# Designing a Paratope Against a DUF3846 Domain

An arginine sits in the middle of this site, and two chains of an antibody reach for it. It belongs to the target, a DUF3846 domain-containing protein, of which we may be seeing just one domain. The binder is an Fv, a VH paired with a VL. Every structure and every outcome in this talk was computed by a model that scores predicted interfaces; nothing was measured.

Target: MAALEYVTLTGRIGALVVDYVDADTHPDEQIVSGFCDIFPRRPAGEILWADVTPRRGLALAPFRTRFDVSLGGELVTIVGGPVEILACNDALPIDELIYDLVFSQVRYDKRDQYIAPFAIRTLDTTGTIDLADPTLERLKPLANLKPLPTK

Starting Fv: VH: QVQLVQSGAEVKKPGSSVKVSCKASGGSISNYVISWVRQAPGQGLEWMGGILPINDATNYAQKFQGRVTITADESTSTAYMELSSLRSEDTAVYYCAREGTPTPYGVIIIHDALDIWGQGTTVTVSS VL: QSALTQPASVSASPGQSITISCTGTSSDPGLLDLASWYQQHPGKAPKLLIFDVNERPSGVSHRFSGSKSGNTASLTISGLQAEDEADYYCASGLKKRGIVFGTGTKVTVL

Predicted starting complex, target first:
């Protein structure tokens, strides 16, 4: 039986920042913040009919995640839990599922920092994708995606 | 506790239009399907259409295609149903109702079950 | 006319069990794979009793149960009480994103 599968995303802010010139690998407390907005690369209005029992309709929507100072700058949901995204597997009627990642309001080591947007692919993946892994295939992002509105 | 609160009763003439509102209190409508269901006096329930505001998905029953427009305003957590070219057989109670299960994974699971209903809005069409 | 047919009425005495059927047309196989059931008292909005054929939402009495066999879904009310006197509707939307309601059944508690 096919089942819906999810992949955990991780990524410490310090490993994602392009320029962390102060060589302290344990930055002082409390000066870590930022958002990662996760955009499924799918047509607006699409409902994916999953091949599970009973058959289910799925709508994919973008959502916001954040970096948590109390976890050493690790990526978490807004409420502090593990970040998970739907994986592309044989339960879905699609060949690939790509996510565009847009970072905003990033502060690290007492400075505003920039993390360039990129995209990732999920394909029959279980477990974890570390966004800061230097071997991770980073795909070209869609142009002109904007951060989600701050609530 | 989420509640759906609808606009008040309306009396309309044939050929006119009516727009009924459905406001969510205690929660957002963005990640849910908001459906509209009507019930003529002494009759059963009839689905008219629905909207999923976050991805702009609308769907209308064939019977109402061309006469019904369903919209949503996420900033006020309010859905709207407008029915045009009213006839006397459009006299009914109009309900909004919510379905779907948002998840923390950016996925909304569609259940085909309406778990929260508004109180209903009586629309009377008479000359 | 609805594609989901229910008996017009069912009656029984308090404490008895009743079963309400909901039959789809043979032209729509699988229509009831996600059957749901609603209770409606006079002048009130419908209330969800059963979804996904046999699942109860939180707060719904275990006296209500659902099942499906072939092209027929069933709602069973055990231990019938006066407050169960209402109209009952089945629904399904599996083939389309829309919803089809059954013809409705009036339950009378004698």
């Amino acid at each position: 039986m096919a089942a819906l599968e999810y992949v955990t995303l991780t990524g410490r802010i310090g490993a994602l920042v392009v320029d962390y010139v102060d060589a302290d690998t344990h930055p002082d407390e409390q000066i870590v913040s930022g958002f990662c907005d996760i955009f499924p690369r799918r047509p607006a209005g699409e409902i994916l009919w999953a091949d599970v029992t009973p058959r289910r309709g799925l709508a994919l929507a973008p959502f916001r995640t954040r970096f948590d100072v109390s976890l050493g700058g690790e990526l978490v949901t807004i409420v502090g839990g593990p970040v998970e995204i739907l994986a592309c597997n044989d339960a879905l009627p699609i060949d690939e599922l790509i996510y565009d990642l847009v970072f905003s309001q990033v502060r690290y080591d007492k400075r505003d920092q920039y993390i360039a947007p990129f995209a990732i692919r999920t394909l029959d993946t279980t477990g974890t994708i570390d966004l800061a892994d230097p071997t991770l295939e980073r795909l070209k992002p869609l142009a002109n995606l904007k951060p989600l509105p701050t609530k | 506790q989420v509640q759906l609160v609808q606009s008040g009763a309306e009396v309309k003439k044939p050929g006119s239009s009516v727009k009924v509102s459905c406001k969510a209190s205690g929660g957002s409508i963005s990640n849910y399907v908001i459906s509209w269901v009507r019930q003529a006096p002494g009759q059963g329930l009839e689905w008219m259409g629905g909207i999923l505001p976050i991805n702009d998905a609308t769907n209308y029953a064939q019977k109402f295609q061309g006469r019904v427009t369903i919209t949503a305003d996420e900033s006020t957590s309010t859905a709207y149903m407008e029915l045009s070219s009213l006839r006397s057989e459009d006299t009914a109670v109009y309900y909004c109702a919510r379905e779907g299960t948002p998840t923390p994974y950016g996925v909304i699971i569609i259940h085909d079950a309406l778990d929260i209903w508004g109180q209903g809005t009586t629309v009377t069409v008479s000359s | 006319q609805s594609a989901l047919t229910q008996p017009a009425s069912v009656s029984a005495s308090p404490g008895q069990s009743i079963t309400i059927s909901c039959t789809g047309t043979s032209s729509d196989p699988g229509l009831l794979d996600l059957a749901s059931w609603y209770q409606q008292h006079p002048g009130k909005a419908p209330k969800l009793l059963i979804f996904d054929v046999n699942e109860r939402p939180s707060g719904v009495s275990h006296r209500f149960s659902g099942s499906k066999s072939g092209n027929t879904a069933s709602l069973t009310i055990s231990g019938l009480q006066a407050e169960d006197e209402a109209d009952y509707y089945c629904a399904s939307g599996l083939k389309k994103r829309g919803i089809v309601f059954g013809t409705g059944t009036k339950v009378t508690v004698l």

Numbering runs sequentially along each chain as shown. The arginine is target Arg56, and in the starting model it formed a salt bridge with VL Asp52 and a hydrogen bond with VH His111. Beside it runs a target strand that CDR-H3 lined up against, with the backbones of VH Gly106, Ile108 and Ile110 bonded to those of target Ala61, Ala59 and Gly57. VH Val107 packed on target Leu58, Leu60 and Leu86. In each trial, substitutions were made on the best design so far, the parent.

## VH Asn55Thr with VH Pro104Thr

The first trial paired a CDR-H2 substitution with one in CDR-H3. Asn55 had grazed target Ala44 and Gly45, and Pro104 had lightly touched target Phe63.

Asn55Thr and Pro104Thr together were predicted to weaken affinity for the target greatly, so the parent stayed. Thr55 held no steady contact, while Thr104 packed on target Tyr6. VH Tyr105 moved off Tyr6 and Glu84 onto Phe63 and Thr77, and His111 lost its hydrogen bond to Arg56. That lost polar contact may be part of the cost.

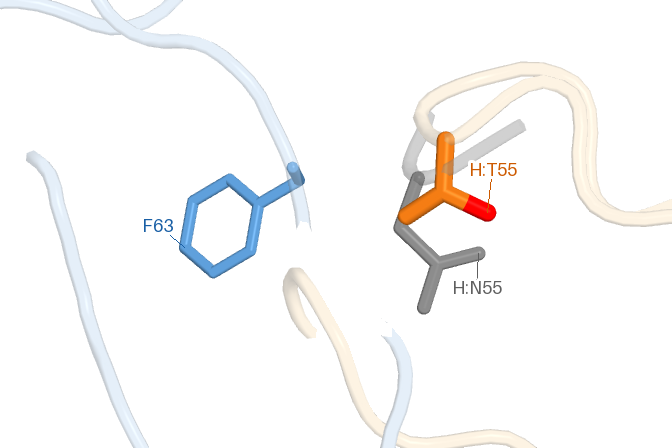
VH Asn55Thr, with the old binder laid onto the new pose: old side chain gray, new one orange, target Phe63 blue. Each close-up shows one of several predicted models, with close polar atoms joined by dashes; the text follows the consensus of the predictions, so the two can differ.

## VL Leu34Phe with VL Leu94Ala

Next came two light-chain substitutions. Leu34, in CDR-L1, had brushed target Arg55; Leu94, in CDR-L3, had no steady contact.

With both in place, the target was predicted to be engaged far worse than by the parent, which was kept. The model found no placement it could trust, so there were no new contacts to read, and the old ones do not explain so large a drop.

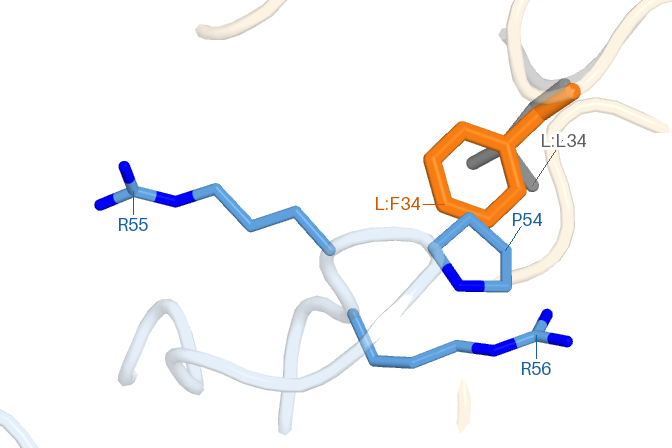
VL Leu34Phe, with the variant laid onto the earlier design's pose, near target Pro54, Arg55 and Arg56.

## VH Tyr105Asn with VL Leu34Arg

Position 34 came up again, this time with arginine. Its partner was in CDR-H3, where Tyr105 had packed on target Tyr6 and Glu84.

Upon Tyr105Asn and Leu34Arg, the complex was predicted to form more readily, and the pair became the new parent. Asn105 kept only Tyr6. VL Arg34 packed on target Pro54 and its side chain hydrogen-bonded to the backbone of Arg55, despite lying close to the like charge of Arg56. VH Asn55 also gained a side-chain hydrogen bond to the backbone of Glu46. The added polar contacts probably helped, though the trial cannot divide the credit.

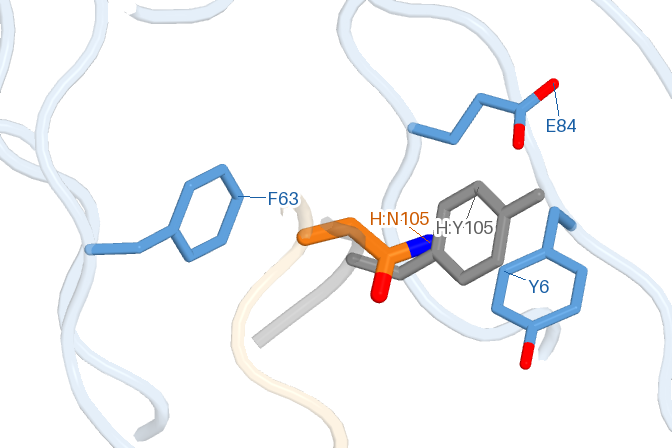
VH Tyr105Asn, with target Tyr6, Phe63 and Glu84.

## VH Pro104Glu with VH His111Phe

Both substitutions here fell in CDR-H3. Pro104 lightly touched target Phe63 and Thr77, and His111 hydrogen-bonded to Arg56.

Relative to the parent, the pair made the binder a roughly equivalent one by prediction, and it was not carried forward. Glu104 still made only light contact, now reaching Val79 too. Phe111 packed on Arg56 in place of the hydrogen bond, and Asn55 lost its bond to Glu46. An aromatic ring can lie against an arginine, which may have offset the lost polar contact.

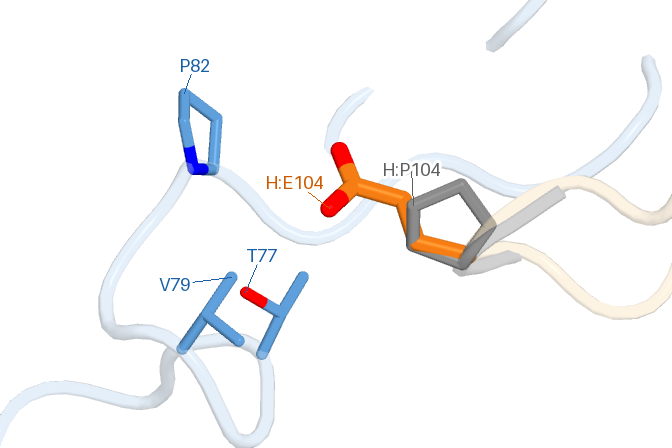
VH Pro104Glu, with target Thr77, Val79 and Pro82.

## VH Gly106Ser with VL Asp33Ala

Gly106 was one of the backbone partners on the strand, bonded to target Ala61. Asp33, in CDR-L1, just reached target Pro54.

Gly106Ser and Asp33Ala were predicted to weaken affinity for the target greatly, and the parent stood. Yet Ser106 kept the backbone bond, added a side-chain hydrogen bond to the backbone of Ala61, and packed on Ala61 and Phe63. Ala33 touched nothing steadily. Elsewhere, Asn55 lost its hydrogen bonds to Gly45 and Glu46, and VH Ala57 left Gly45. The gains at 106 perhaps came at the expense of CDR-H2's polar hold.

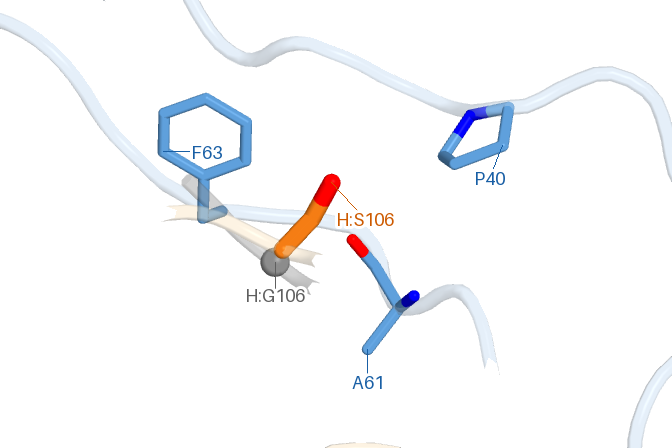
VH Gly106Ser, with target Pro40, Ala61 and Phe63.

## VH Val107Tyr with VL Lys96Ile

Val107 packed on three target leucines, 58, 60 and 86. Lys96, in CDR-L3, made slight contact with target Trp49.

With both substitutions, the target was predicted to be engaged far worse than by the parent, which remained. Tyr107 left all three leucines for Tyr6, and Ile96 had no steady contact. Asn105 gained a side-chain hydrogen bond to the backbone of Glu84, while Arg34 traded Pro54 for Trp49. The likeliest loss is the small greasy side chain that had matched the leucines.

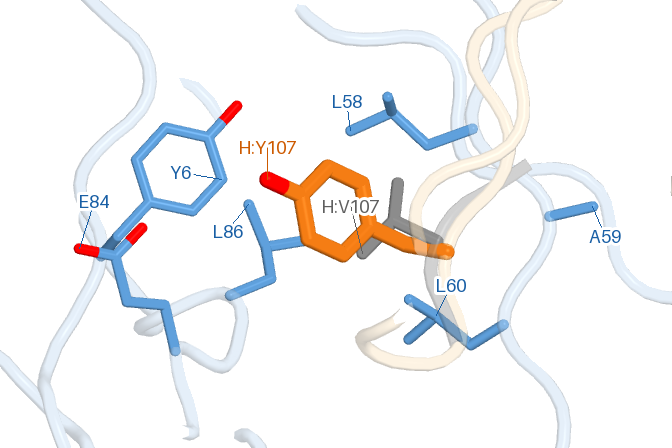
VH Val107Tyr, with target Tyr6, Leu58, Ala59, Leu60, Glu84 and Leu86.

## VH Gly106Asp with VL Asp33Asn

The glycine facing Ala61 was changed again, now to an acid, alongside another substitution at Asp33, the residue near Pro54.

Upon Gly106Asp and Asp33Asn, the complex was predicted to form far less readily, and the parent was unchanged. No reliable pose emerged, so no contacts can be quoted. A charged side chain beside alanine and phenylalanine may be poorly accommodated, but the partner substitution clouds that reading.

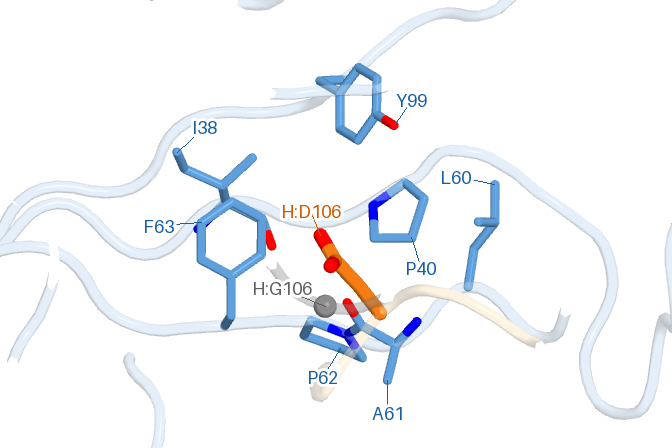
VH Gly106Asp, with the variant laid onto the earlier design's pose, near target Ala61, Phe63 and neighboring residues.

## VH Ile108Phe with VL Leu94Glu

Ile108 shared a backbone hydrogen bond with target Ala59. Leu94 now lightly touched target Trp49.

Relative to the parent, this pair made the binder a far poorer one by prediction, and it was dropped. Phe108 kept the backbone bond and packed on Ala59, but Glu94 had no steady contact and the whole pose shifted. VH Ile54 came off Ala61, and Asn55 lost its bonds to Gly45 and Glu46. The bulk of phenylalanine may have forced the shift.

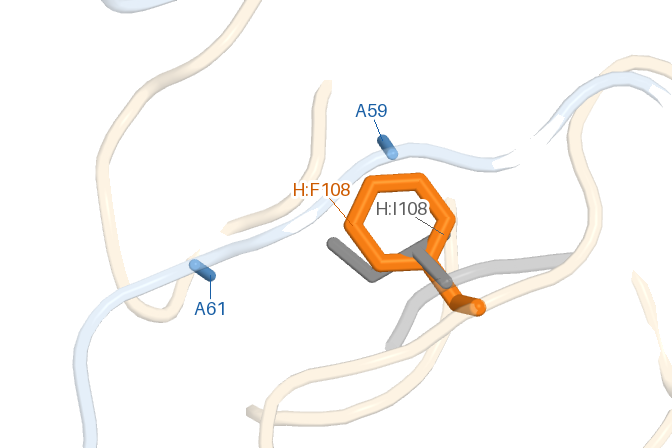
VH Ile108Phe, with target Ala59 and Ala61.

## VH Gly106Asp with VL Asp52His

Aspartate returned at 106, this time beside a substitution at Asp52, the salt-bridge partner of Arg56.

The pair was predicted to weaken affinity for the target greatly, and the parent held. Again the model gave no dependable pose. Histidine is a weaker partner for arginine than an acid is, so losing the salt bridge could account for some of the drop; Asp106 could account for some as well.

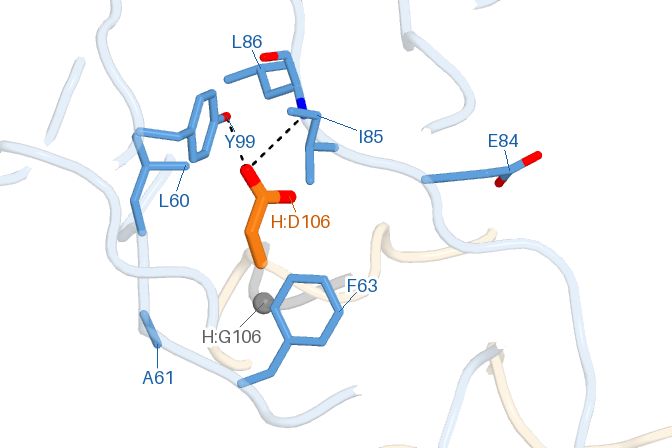
VH Gly106Asp, with target Ala61, Phe63, Glu84 and neighboring residues.

## VH Asn55Phe with VL Pro29Val

Asn55 by now bonded and packed on target Gly45, with its side chain also bonded to the backbone of Glu46. Pro29, in CDR-L1, had no steady contact.

With Asn55Phe and Pro29Val in place, the target was predicted to be engaged better than by the parent, and both were carried forward. Phe55 gave up the hydrogen bonds and packed on Ala44, Gly45 and Ala61. Val29 still touched nothing. Asn105 bonded to the backbone of Glu84, and Ile108 packed on Ala59. A large nonpolar ring seems to suit this patch of small residues.

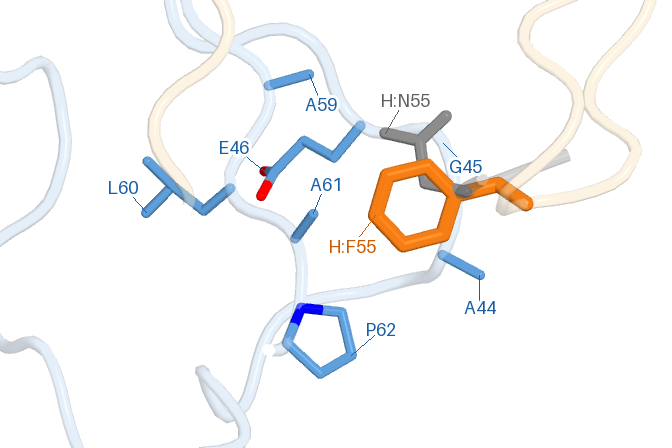
VH Asn55Phe, with target Ala44, Gly45, Glu46, Ala59, Leu60, Ala61 and Pro62.

## VH Val33Ile with VH Pro104Glu

Glutamate came back at 104, where proline lightly touched Phe63. Val33, in CDR-H1, had no steady contact.

Upon these substitutions, the complex was predicted to form more readily, and they joined the parent. Glu104 packed on target Val79; Ile33 still made no steady contact. That one new contact hardly explains the gain, and the two substitutions were not separated.

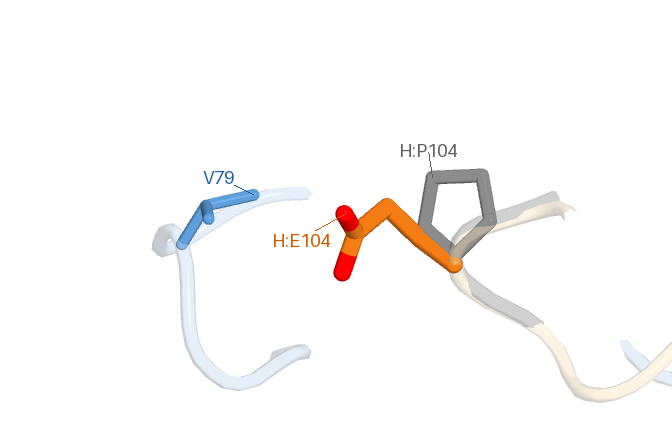
VH Pro104Glu, with target Val79.

## VH His111Phe with VH Asp112Asn

His111Phe was tried again on this newer parent. His111 still bonded to Arg56, and its neighbor Asp112 lightly touched Trp49.

Relative to the parent, the pair made the binder a poorer one by prediction, so it was not kept. Phe111 packed on Arg56 as before, and Asn112 lost its slight contact. Here, packing on the arginine may not have made up for the lost hydrogen bond.

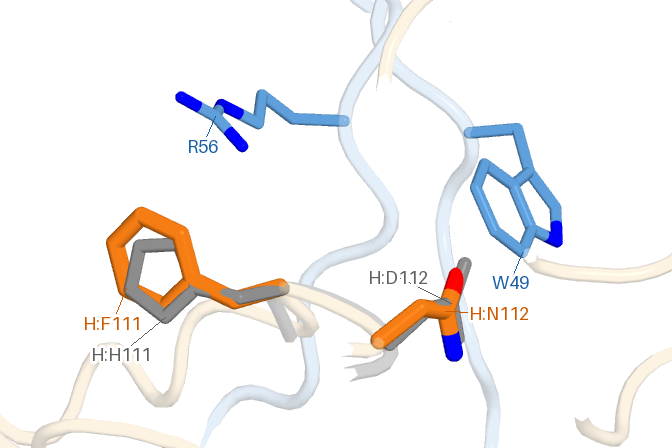
VH His111Phe and Asp112Asn, with target Trp49 and Arg56.

## VH Ile110Phe with VH Asp112Asn

Asp112Asn appeared once more, now beside a change at Ile110, which packed on target Ile47 and Gly57 and bonded to the backbone of Gly57.

The pair was predicted to weaken affinity for the target, and the parent stayed. Phe110 kept all of those contacts and added Leu58 and Ala59, but Asn105 swapped its bond to Glu84 for packing on Tyr6. The lost polar contact may matter more than the added greasy ones, and Asn112 may share the blame.

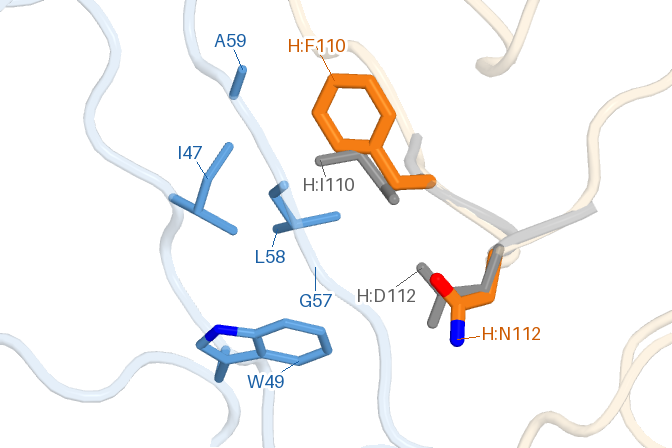
VH Ile110Phe and Asp112Asn, with target Ile47, Trp49, Gly57, Leu58 and Ala59.

## VH Leu52Arg with VH Ile108Tyr

Leu52, in CDR-H2, grazed target Ala59. Ile108 both packed on and backbone-bonded to that same alanine.

With both substitutions, the target was predicted to be engaged far worse than by the parent, which was retained. Arg52 gained a side-chain hydrogen bond to the backbone of Gly45 and packed on Ile47. Tyr108 kept its bond and reached Ala61 too, while VL Arg34 lost Pro54. More contact did not bring a better prediction; bulk at 108 or charge at 52 may be to blame.

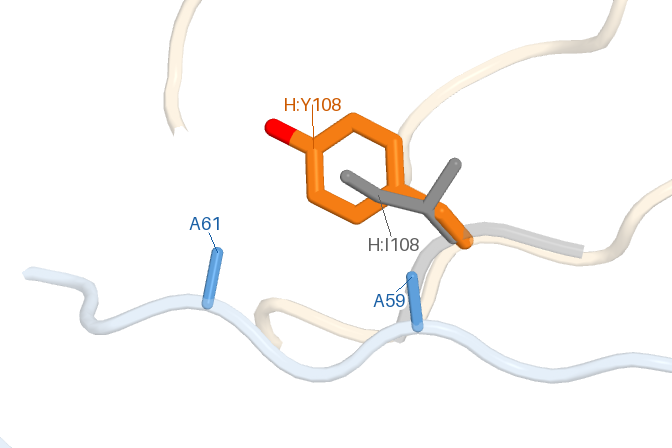
VH Ile108Tyr, with target Ala59 and Ala61.

## VH Val107His with VH Ile110Val

Val107, packed on Leu58 and Leu60 in this parent, was changed to histidine, and Ile110 was trimmed to valine.

Upon the two substitutions, the complex was predicted to form less readily, and the parent stood. His107 packed on Tyr6, Leu60 and Ile85 but lost Leu58. Val110 kept every contact of Ile110, and Arg34 again lost Pro54. Polar histidine is probably a poorer match for this greasy patch.

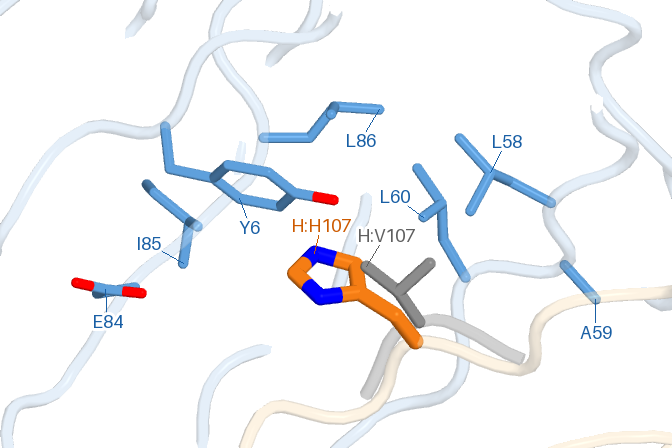
VH Val107His, with target Tyr6, Leu58, Leu60, Ile85 and neighboring residues.

## VH Glu104Ile with VH Gly106Glu

Glu104 packed on Val79, and Gly106 still held its backbone bond to Ala61.

Relative to the parent, Glu104Ile and Gly106Glu made the binder a poorer one by prediction, and neither was kept. Ile104 packed on Tyr6 and Glu84. Glu106 kept the backbone bond and packed on Ala61 and Phe63, and Arg34 came close to the like charge of Arg56. An acid set against nonpolar neighbors may have cost more than its contacts returned.

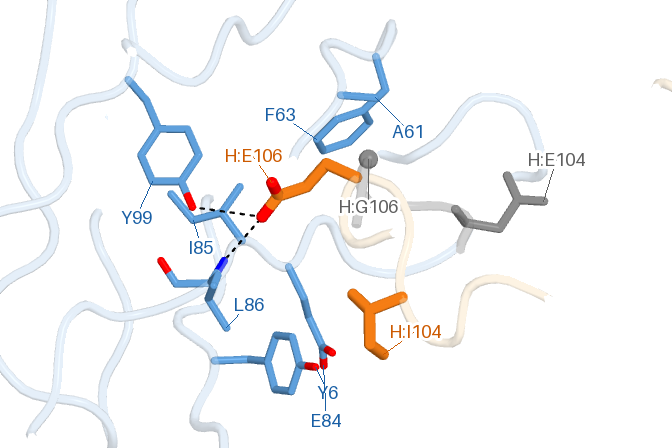
VH Gly106Glu and Glu104Ile, with target Tyr6, Ala61, Phe63, Glu84 and neighboring residues.

## VH Glu104Pro with VH Gly106Asn

The same two positions changed once more: Glu104, on Val79, went back to proline, and Gly106 became asparagine.

The pair was predicted to weaken affinity for the target, leaving the parent in place. Pro104 had no steady contact. Asn106 kept the backbone bond and packed on Phe63, while Asn105 moved from Phe63 to Tyr6. Losing glutamate's hold on Val79 may have contributed.

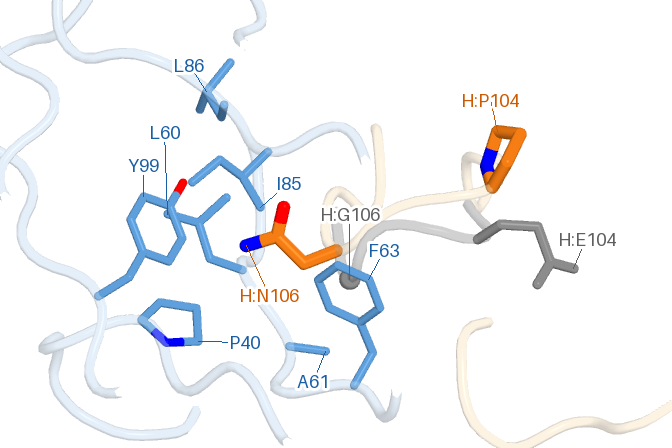
VH Gly106Asn and Glu104Pro, with target Ala61, Phe63 and neighboring residues.

## The design that remained

The best design carried VH Val33Ile, Asn55Phe, Pro104Glu and Tyr105Asn, with VL Pro29Val and Leu34Arg. It was predicted to bind far better than the starting Fv.

Final Fv: VH: QVQLVQSGAEVKKPGSSVKVSCKASGGSISNYIISWVRQAPGQGLEWMGGILPIFDATNYAQKFQGRVTITADESTSTAYMELSSLRSEDTAVYYCAREGTPTENGVIIIHDALDIWGQGTTVTVSS VL: QSALTQPASVSASPGQSITISCTGTSSDVGLLDRASWYQQHPGKAPKLLIFDVNERPSGVSHRFSGSKSGNTASLTISGLQAEDEADYYCASGLKKRGIVFGTGTKVTVL

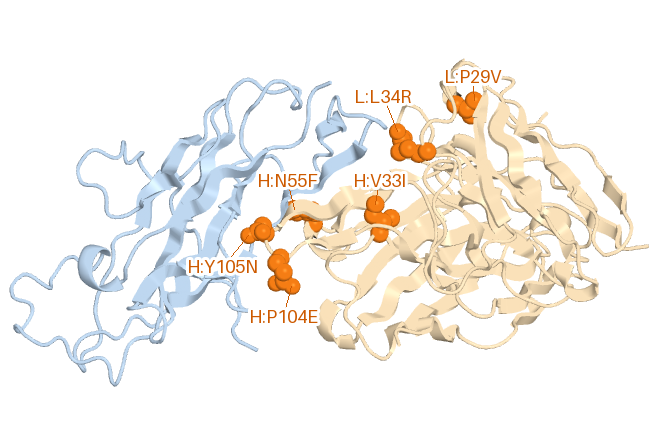
The whole final complex, target pale blue and binder pale orange, with the side chains that differ from the start as orange spheres.

## What this target wants from a binder

The predictions favored a CDR-H3 that pairs with the target strand through the backbones of VH 106, 108 and 110. Gly106 is best left alone: serine, aspartate, glutamate and asparagine all came with losses, though always beside another substitution. At 107, a small greasy side chain suited the leucines better than tyrosine or histidine did. At 108, isoleucine was favored over phenylalanine or tyrosine, and at 110 neither a larger nor a smaller side chain came with a gain.

At VH 55, a large aromatic was favored over the small target residues Ala44, Gly45 and Ala61. Around Arg56, the predictions favored keeping the acid at VL 52 and the hydrogen-bonding histidine at VH 111. Arginine at VL 34 and asparagine at VH 105 arrived together, so their shares are unknown, as are those of VH Ile33 and Glu104. What to avoid, on this evidence, is trading a well-fitted side chain for a bulkier one just to add contacts: several such variants touched more of the target and were still predicted to bind worse.